Recognition of an aminoglycoside adenylyltransferase domain by a helical minibinder

A lysine at the start of a helix, with its backbone open to hydrogen bonding, marked the site on the target, an aminoglycoside adenylyltransferase domain-containing protein from Bacillaceae. A 66-residue minibinder was varied against it, each mutant being compared with its parent, the best design up to that point. All structures and outcomes were computed, from predicted complexes and their interface scores, and none was confirmed by experiment.

Target sequence: MLGPDITERPMNISSQHLTSYVLENMNSYWAGRINTLENSIENIKKLPTNEIEEEIEWTVLGLLRQFYTLKELSITSKAGAGEYGLLNLPEEWHDIINEALNIRKKTMDRVFNSDEHRVHEALNFSKYLIQYCNRIQHND

Starting binder: MITKEELKEIFKKEVEEILEDDGDDFDDYKPIIDEIFDIQFDEISEKIKNNKYALLILLNAFLNLI

In silico complex, binder last:
């Protein structure tokens, strides 16, 4: 084992490595997922409600967890990320964030009466958040 | 100096706390965590010893799968 070379290389990870990793994940995995959802939206709207709800929860809260990590340099739960979004993002997105939180909590409460509307809102929010996170990370 | 087993336990504890805050059952994910750590841990642990941002990257990557 060559201790100096190994010790020197792995131990120089900074907060910028964390934010770069998270932003790359948003721009690759999440952006790809959003593009797939958008390209197949007519088929997605025909799925059973529970499958639509799983996608909304996964996408909205997953992206919010990445947003939390970019802003706070830490990790939170999906529920915590949703609450963070309600405190830190414009009111126009609070309905879809609450929709995702209600799905996660299994409360059966709905903010949107239409599965088509919820899917479009989840897509719009996801695109907004990816763009916003890119803007705030590149404006420094 | 932190050991491999200590680092694995720290990782498990952080995941457990996050999952329980969401109301999820950690026991459902424990075997997956064990398998990931058994396959690649020696290389991973050398890279993330005493660096919180490396640990956070690992946590982020794992939590994105579940």
């Amino acid at each position: 084992m060559l201790g100096p070379d190994i010790t020197e290389r792995p131990m120089n990870i900074s907060s910028q490595h964390l934010t770069s990793y998270v932003l790359e994940n948003m721009n690759s995995y999440w952006a790809g997922r959003i593009n797939t959802l958008e390209n197949s939206i007519e088929n997605i709207k025909k799925l059973p409600t529970n499958e639509i709800e799983e996608e909304i929860e996964w996408t909205v809260l997953g992206l919010l967890r990445q947003f939390y990590t970019l802003k706070e340099l830490s990790i939170t739960s999906k529920a915590g990320a949703g609450e963070y979004g309600l405190l830190n993002l414009p009111e126009e997105w609070h309905d879809i964030i609450n929709e995702a939180l209600n799905i996660r909590k299994k409360t059966m409460d709905r903010v949107f009466n239409s599965d088509e509307h919820r899917v479009h809102e989840a897509l719009n929010f996801s695109k907004y958040l990816i763009q916003y996170c890119n803007r705030i990370q590149h404006n420094d | 100096m932190i050991t491999k087993e200590e680092l694995k336990e720290i990782f498990k504890k952080e995941v457990e706390e996050i999952l329980e805050d969401d109301g999820d059952d950690f026991d459902d994910y424990k075997p997956i965590i064990d398998e990931i750590f058994d396959i690649q841990f020696d290389e991973i642990s050398e890279k993330i010893k005493n660096n919180k941002y490396a640990l956070l990257i690992l946590l982020n990557a794992f939590l994105n799968l579940i």

In the starting model, Asp22 on the binder's first helix hydrogen-bonded to the backbone of that lysine, Lys78, and of neighboring Ala79. Binder Asp22 and Asp24 formed salt bridges with target Arg104. The binder's third helix laid Tyr53, Leu56 and Ile57 against target Leu18, while its Asn60 and Asn64 hydrogen-bonded to target Gln66 and Asn25, respectively.

The first mutant, p.Leu56Arg with p.Leu63Glu, was inferior by the score and was discarded. Binder Leu56 had rested on target Leu18 and Ser74, and the backbone of binder Leu63 had bonded to target Arg65. The mutant could not be placed reliably. A charge beside a nonpolar patch may have been costly, but the changes were not tested separately.

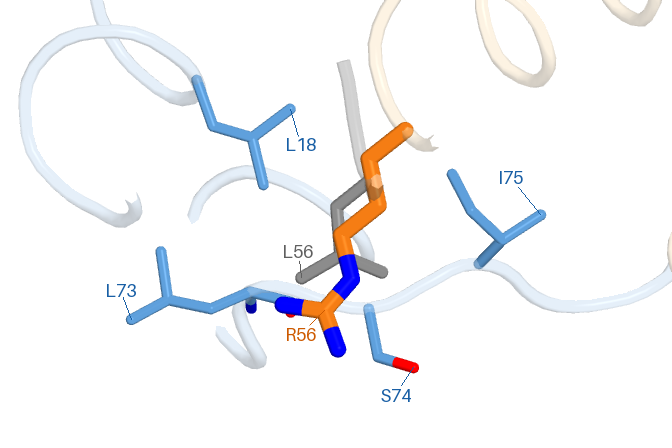
The p.Leu56Arg change, with the old side chain gray, the new one orange and target Leu18, Leu73, Ser74 and Ile75 blue. Each close-up shows one of several predicted models, with close polar atoms joined by dashes; the discussion ignores those that don't recur across predictions.

The change p.Ile48Tyr was computed to be favorable. In a binder loop where isoleucine had made no lasting contact, tyrosine reached target Met11 and Ile13, and binder Asp22 gained a backbone hydrogen bond to target Arg104. The larger ring probably covered nonpolar surface beyond the reach of isoleucine. This mutant became the parent.

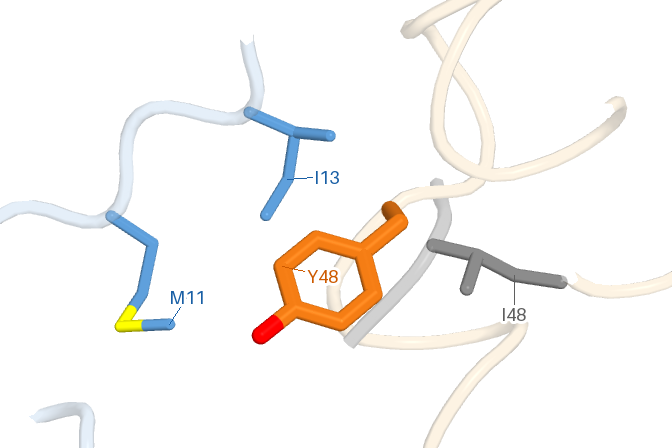
The p.Ile48Tyr change beside target Met11 and Ile13.

With p.Asn64Gln, the score was essentially unchanged. The parent's asparagine only grazed the target, whereas the longer glutamine hydrogen-bonded to target Asn25 and Trp30 and lay against Tyr29. Binder Asp22 lost its backbone bond to target Arg104, possibly offsetting the gain. The parent was retained.

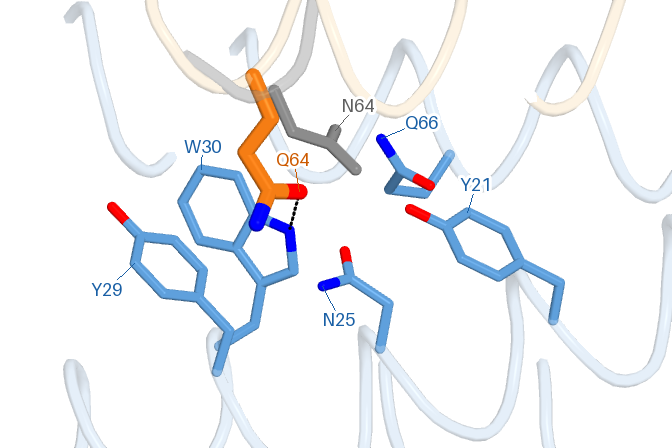
The p.Asn64Gln change among target Asn25, Tyr29 and Trp30.

The pair p.Asn51Glu and p.Asn60Ser was computed to be neutral and was not kept. Binder residue 51 left target Ile13 for hydrogen bonds to Ser14 and His17. Binder Ser60 preserved the bond to target Gln66 but no longer lay against Tyr21, and binder Asn64 gained a bond to target Trp30. Contacts seemed to have been traded evenly.

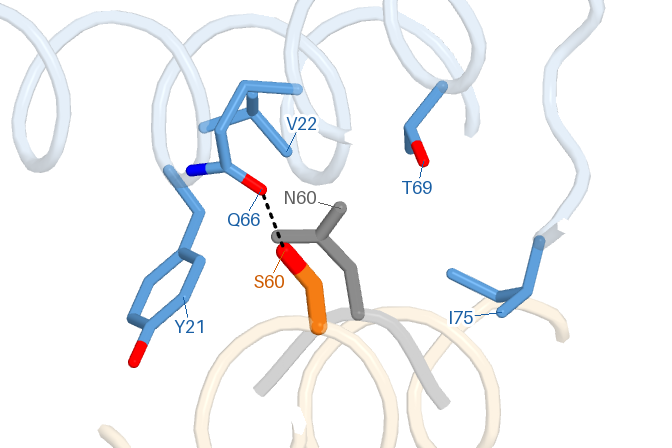
The p.Asn60Ser change near target Tyr21 and Gln66.

Combining p.Asp22Glu with p.Leu63Phe gave a mutant inferior by the score. Glutamate formed salt bridges with target Arg65 and Arg104 but lacked the bond to the Ala79 backbone, and binder Asp21 lost target Ser77. Phenylalanine leaned on target Arg65 and Ile75 without the former backbone bond. The longer acid may have fitted the target's helix end poorly, although either change could have been responsible.

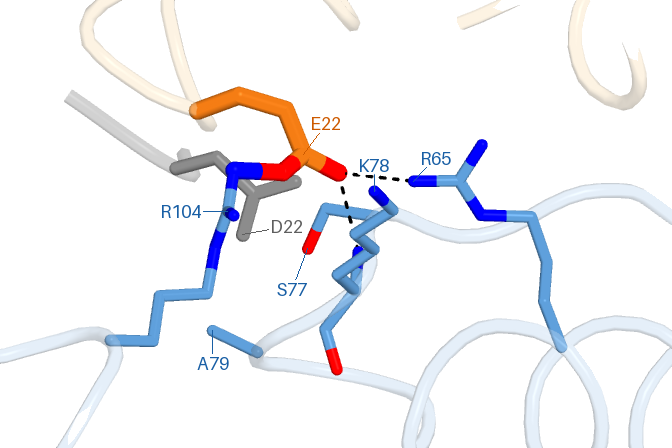
The p.Asp22Glu change with target Arg65, Lys78, Ala79 and Arg104.

A mutant carrying p.Glu43Asp and p.Asn60Asp scored about level with the parent, which stayed in place. Binder residue 43 had no regular partner in either form. Binder Asp60 still touched target Tyr21 but gave up the hydrogen bond to Gln66, which binder Asn64 took over, perhaps in compensation.

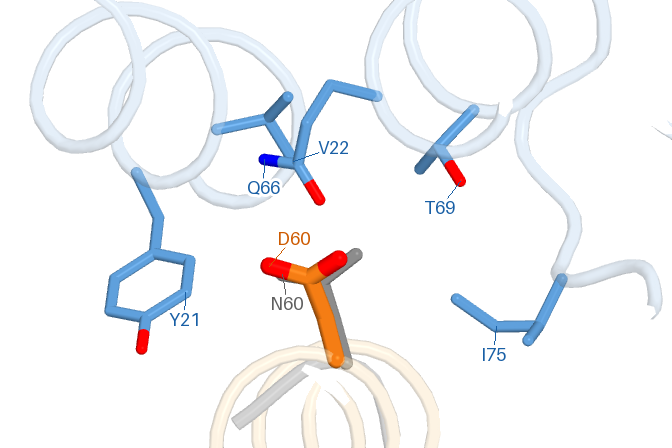
The p.Asn60Asp change near target Tyr21, Gln66 and Thr69.

The adjacent loop changes p.Lys49Pro and p.Asn50Asp were computed to be strongly favorable, and both were carried forward. Neither original residue had engaged the target consistently, and afterward only the aspartate did, resting on target Ser14. That contact hardly explained so large an effect. Proline restricts the backbone and may have set the loop in a suitable shape, but its share was not isolated.

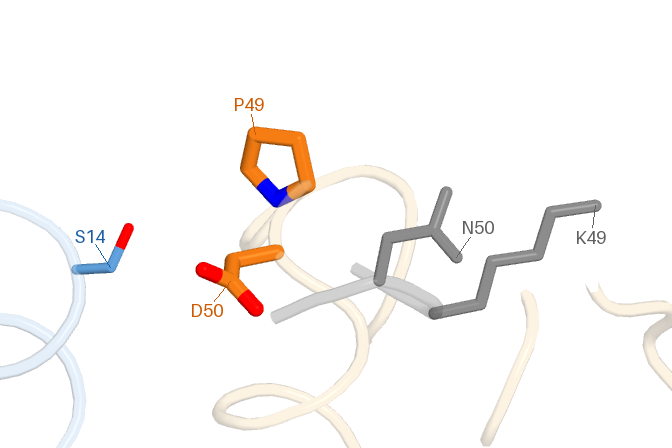
The p.Lys49Pro and p.Asn50Asp changes near target Ser14, with the old binder overlaid on the new pose.

Next came p.Asp22Glu with p.Leu63Lys, which was far inferior by the score. In the parent, Asp22 had engaged target Ser77, Lys78, Ala79 and Arg104, but the mutant yielded no trustworthy arrangement. A longer acid and a positive charge near target Arg65 were both plausible liabilities.

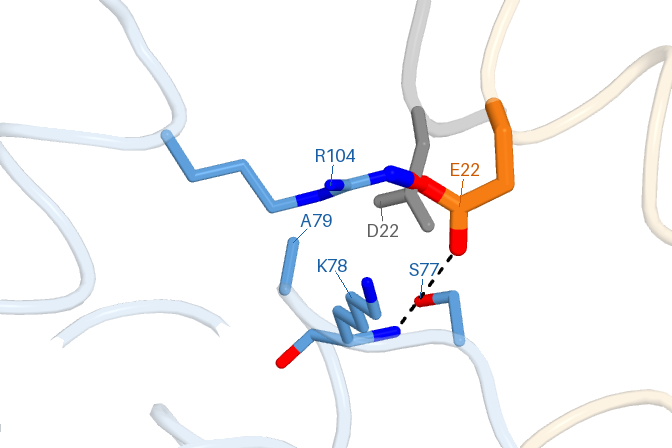
The p.Asp22Glu change with target Ser77, Lys78, Ala79 and Arg104.

Together, p.Ile18Val, p.Asp21Tyr, p.Tyr48Thr and p.Asn60Leu were computed to be strongly unfavorable. Valine only brushed the target where isoleucine had covered its Ile75, Thr76 and Ser77, and the new tyrosine lost the aspartate's hydrogen bond to target Ser77. Threonine kept contact with target His17, by then the partner of binder Tyr48. Leucine packed broadly but could not hydrogen-bond to target Gln66, and binder Ile66 lost its backbone bond to target Lys78. The missing polar contacts may have outweighed the added packing.

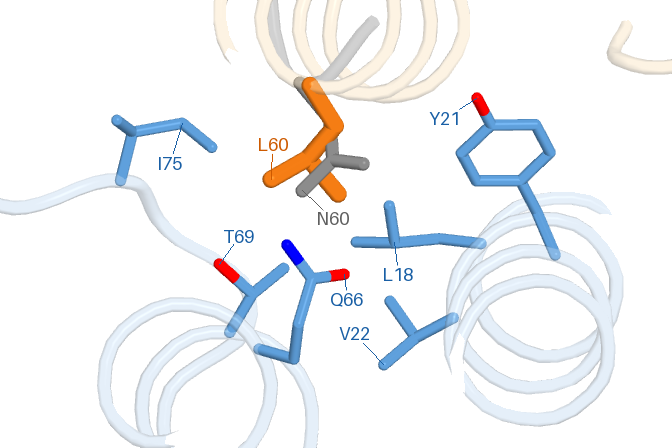
The p.Asn60Leu change among target Tyr21, Gln66, Thr69 and Ile75.

The mutant with p.Ile18Leu and p.Asn60Ser was far inferior by the score. Leucine still met target Ile75, Thr76 and Ser77, and serine still bonded to target Gln66. Elsewhere, binder Asp22 lost its salt bridge with target Arg104, and binder Asp50 left target Ser14. Since serine had been tolerated in an earlier pairing, suspicion fell on the differently branched leucine.

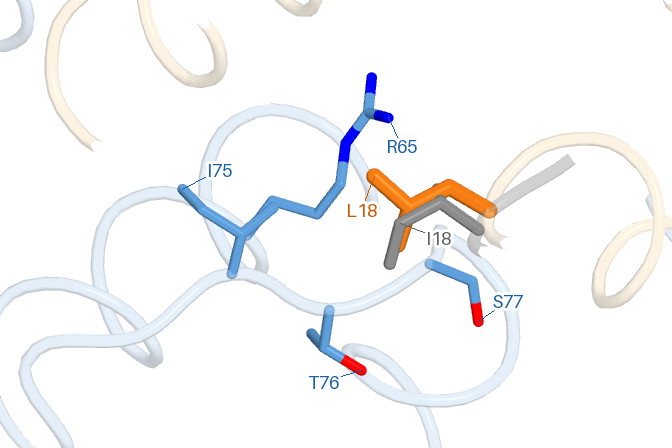
The p.Ile18Leu change against target Ile75, Thr76 and Ser77.

Pairing p.Tyr48Gln with p.Asn60Tyr was computed to be unfavorable. Glutamine gave up target His17 and scarcely reached Asn12. The new tyrosine spread over target Tyr21, Val22 and Ile75 and bonded to Asn25 as well as Gln66. However, the binder shifted, its Ile18, Asp50 and Asn64 losing contacts with target Thr76, Ser14 and Asn25, respectively. Making room for the ring may have displaced them.

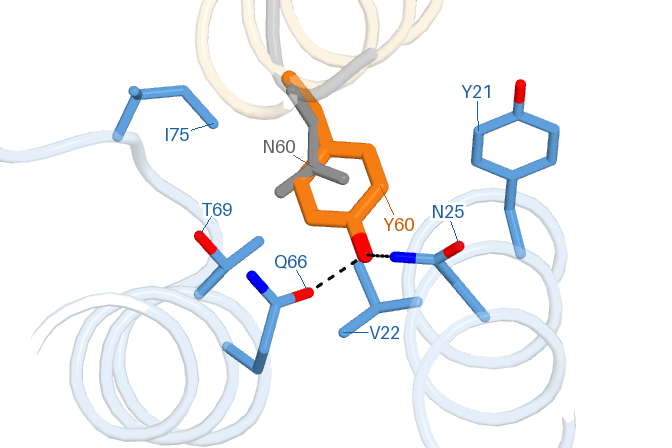
The p.Asn60Tyr change among target Tyr21, Val22, Asn25 and Gln66.

With p.Ile18Thr and p.Ile66Tyr, the design was far inferior by the score. Threonine retained target Ser77 but lost Ile75 and Thr76, and the binder moved, although its terminal residue kept the backbone bond to target Lys78. Reduced nonpolar contact or added bulk at the terminus could have accounted for this.

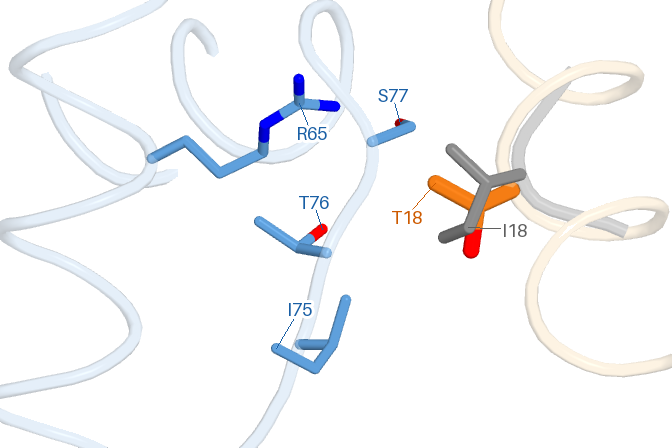
The p.Ile18Thr change against target Ile75, Thr76 and Ser77.

The changes p.Leu63Tyr and p.Ile66Val were computed to be strongly unfavorable. Their backbone bonds to target Arg65 and Lys78 survived, and tyrosine added packing against Arg65 and Ile75. Yet the binder settled differently, its Tyr48 leaving target His17 for Ile6 and Met11 and its Asp50 leaving target Ser14. The larger ring may have pushed the third helix out of position.

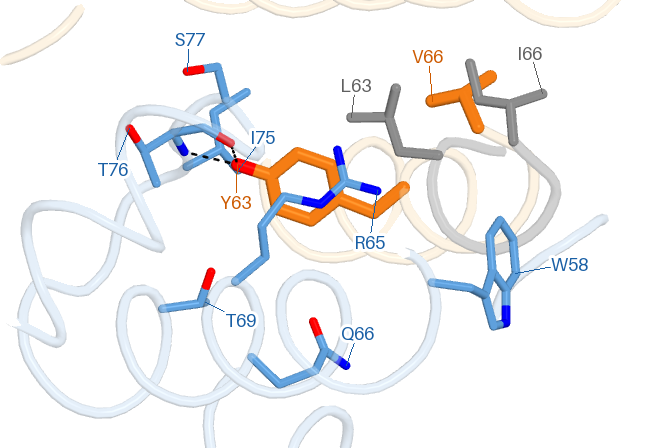
The p.Leu63Tyr and p.Ile66Val changes near target Trp58, Arg65 and Ile75.

On its own, p.Ile57Thr was inferior by the score. Isoleucine had spanned target Leu18 and Tyr21, whereas threonine met only Tyr21. A smaller, more polar side chain presumably covered this nonpolar helix face less well.

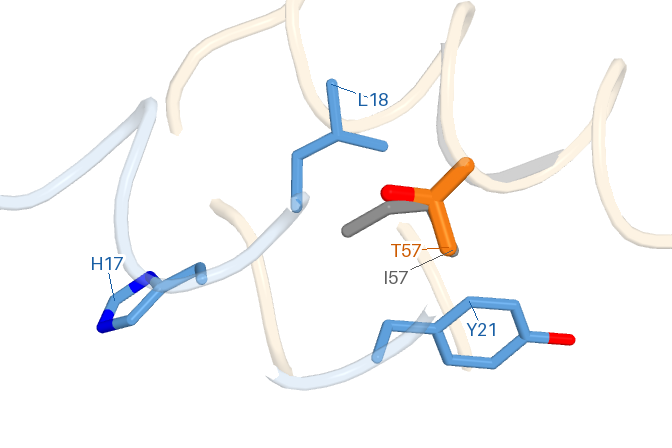
The p.Ile57Thr change facing target His17, Leu18 and Tyr21.

A mutant bearing p.Ile18Val and p.Ile33Ala was superior by the score and became the parent. Valine kept target Thr76 and Ser77 while releasing Ile75, and binder residue 33, in the second helix, made no persistent contact before or after. The contacts did not explain the gain. The result did suggest that valine had not been the sole cause of the earlier loss in which it took part.

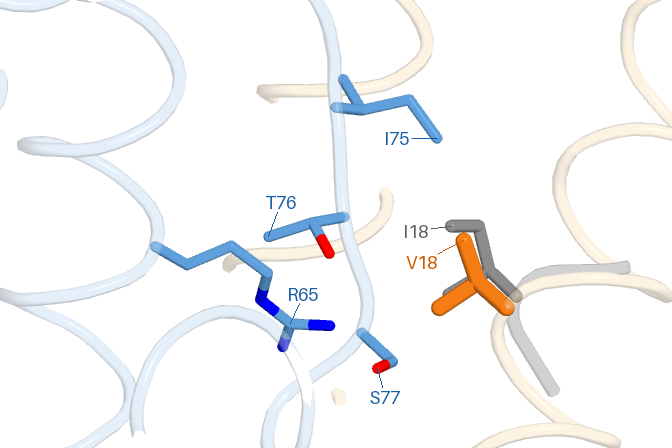
The p.Ile18Val change against target Ile75, Thr76 and Ser77.

The combination of p.Leu7Phe, p.Ile32Met, p.Asn60Asp and p.Asn64Gln was computed to be favorable, and all four changes were kept. Binder residues 7 and 32 had no stable target partners in either form. Aspartate reproduced the contacts with target Tyr21 and Gln66, while glutamine held the bond to target Asn25 and added packing against Tyr29. Both had appeared in neutral mutants, so the gain might have come from their pairing, the newer parent or effects within the binder's fold.

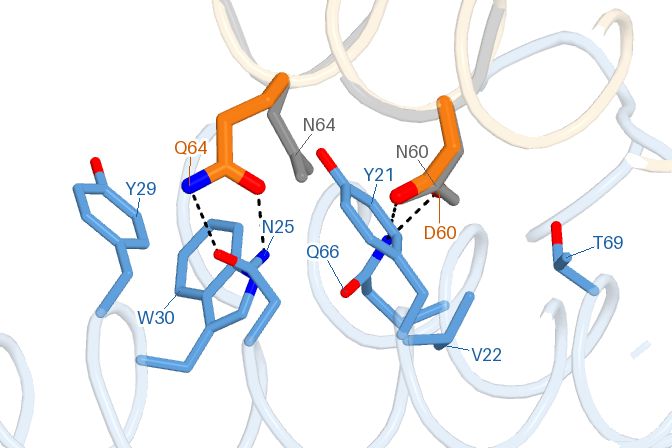
The p.Asn60Asp and p.Asn64Gln changes with target Tyr21, Asn25, Tyr29 and Gln66.

The single change p.Asp22Asn was far inferior by the score. Asparagine touched only target Ser77, losing the backbone of Lys78 and Ala79 and all contact with Arg104. Neighboring contacts loosened too, and a new salt bridge from binder Asp60 to target Arg65 did not compensate. As the amide is nearly the size of the acid, the negative charge probably mattered, suiting both the arginine and the free backbone NH groups at the start of a helix.

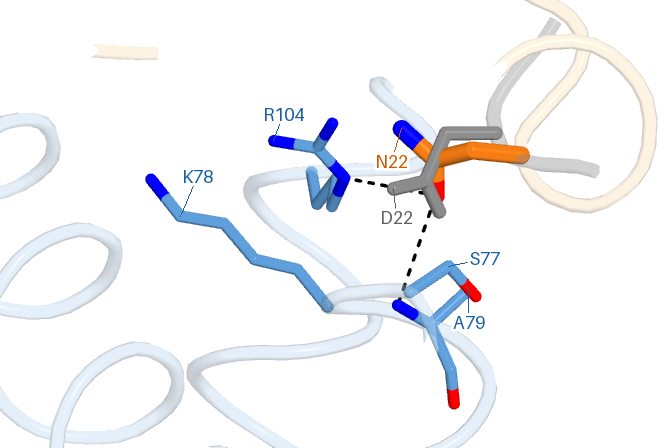
The p.Asp22Asn change with target Ser77, Lys78, Ala79 and Arg104.

Introducing p.Leu56Val was computed to be unfavorable. Valine kept target Leu18 and Ser74 but fell short of Ile75. Hydrogen bonds appeared elsewhere, but the losses included the salt bridge from binder Asp22 to target Arg104. Leucine's reach may have helped seat the whole binder.

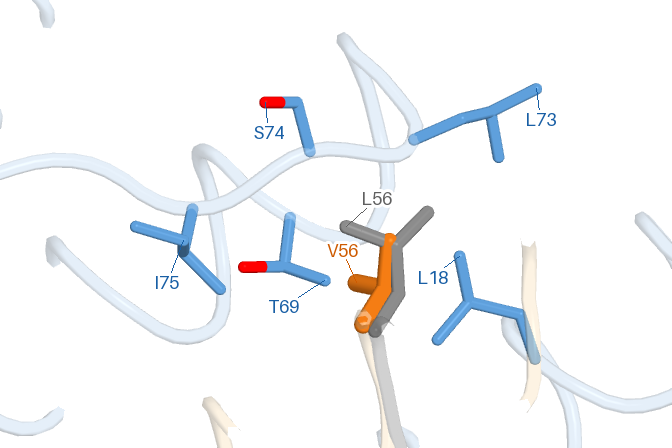
The p.Leu56Val change near target Leu18, Ser74 and Ile75.

The mutant with p.Val18Leu, p.Tyr53Glu, p.Leu59Phe and p.Leu63Glu was far inferior by the score, and its placement was too uncertain to interpret. In the parent, Val18 had met target Thr76 and Ser77, binder Tyr53 had covered target Ser14, Ser15 and Leu18, and binder Leu59 and Leu63 had touched target Ile75. New charges at these largely uncharged surfaces were a plausible cause, though no change could be singled out.

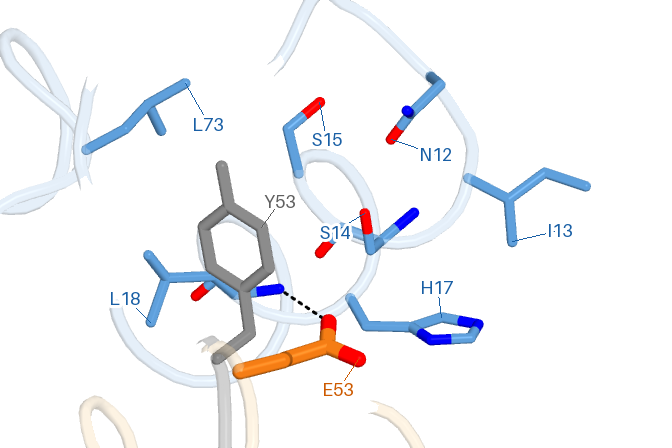
The p.Tyr53Glu change near target Ser14, Ser15 and Leu18.

The best design therefore carried p.Leu7Phe, p.Ile18Val, p.Ile32Met, p.Ile33Ala, p.Ile48Tyr, p.Lys49Pro, p.Asn50Asp, p.Asn60Asp and p.Asn64Gln. It was far superior to the start by the score, and its interface was predicted with confidence.

Final binder: MITKEEFKEIFKKEVEEVLEDDGDDFDDYKPMADEIFDIQFDEISEKYPDNKYALLILLDAFLQLI

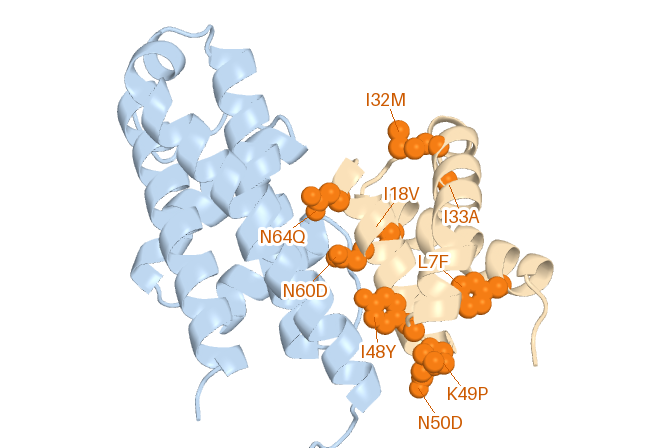
The final complex, with the target pale blue, the binder pale orange and side chains that differ from the start as orange spheres.

The predictions favored an aspartate at binder position 22, facing the backbone of target Lys78 and Ala79 and the charge of Arg104, flanked by binder Asp21 and Asp24 and by valine or isoleucine at 18. Along the third helix they favored keeping Tyr53, Leu56, Ile57, Leu59 and Leu63 over the target surface formed by Leu18, Tyr21 and Ile75, with the clearest evidence at 56 and 57. A small polar residue at binder position 60 suited target Gln66, and an amide at 64 suited target Asn25. In the binder loop, the preferred arrangement was tyrosine at 48 followed by the proline and aspartate pair.

The predictions disfavored removing the charge at binder position 22 and shortening the side chains at 56 or 57. Less certainly, because these changes came with others, they disfavored glutamate at 22, leucine or threonine at 18, bulk at 60, charge at 53 or 56, and charged or aromatic residues at 63. Extra local contact often went unrewarded when contacts elsewhere on the interface were lost.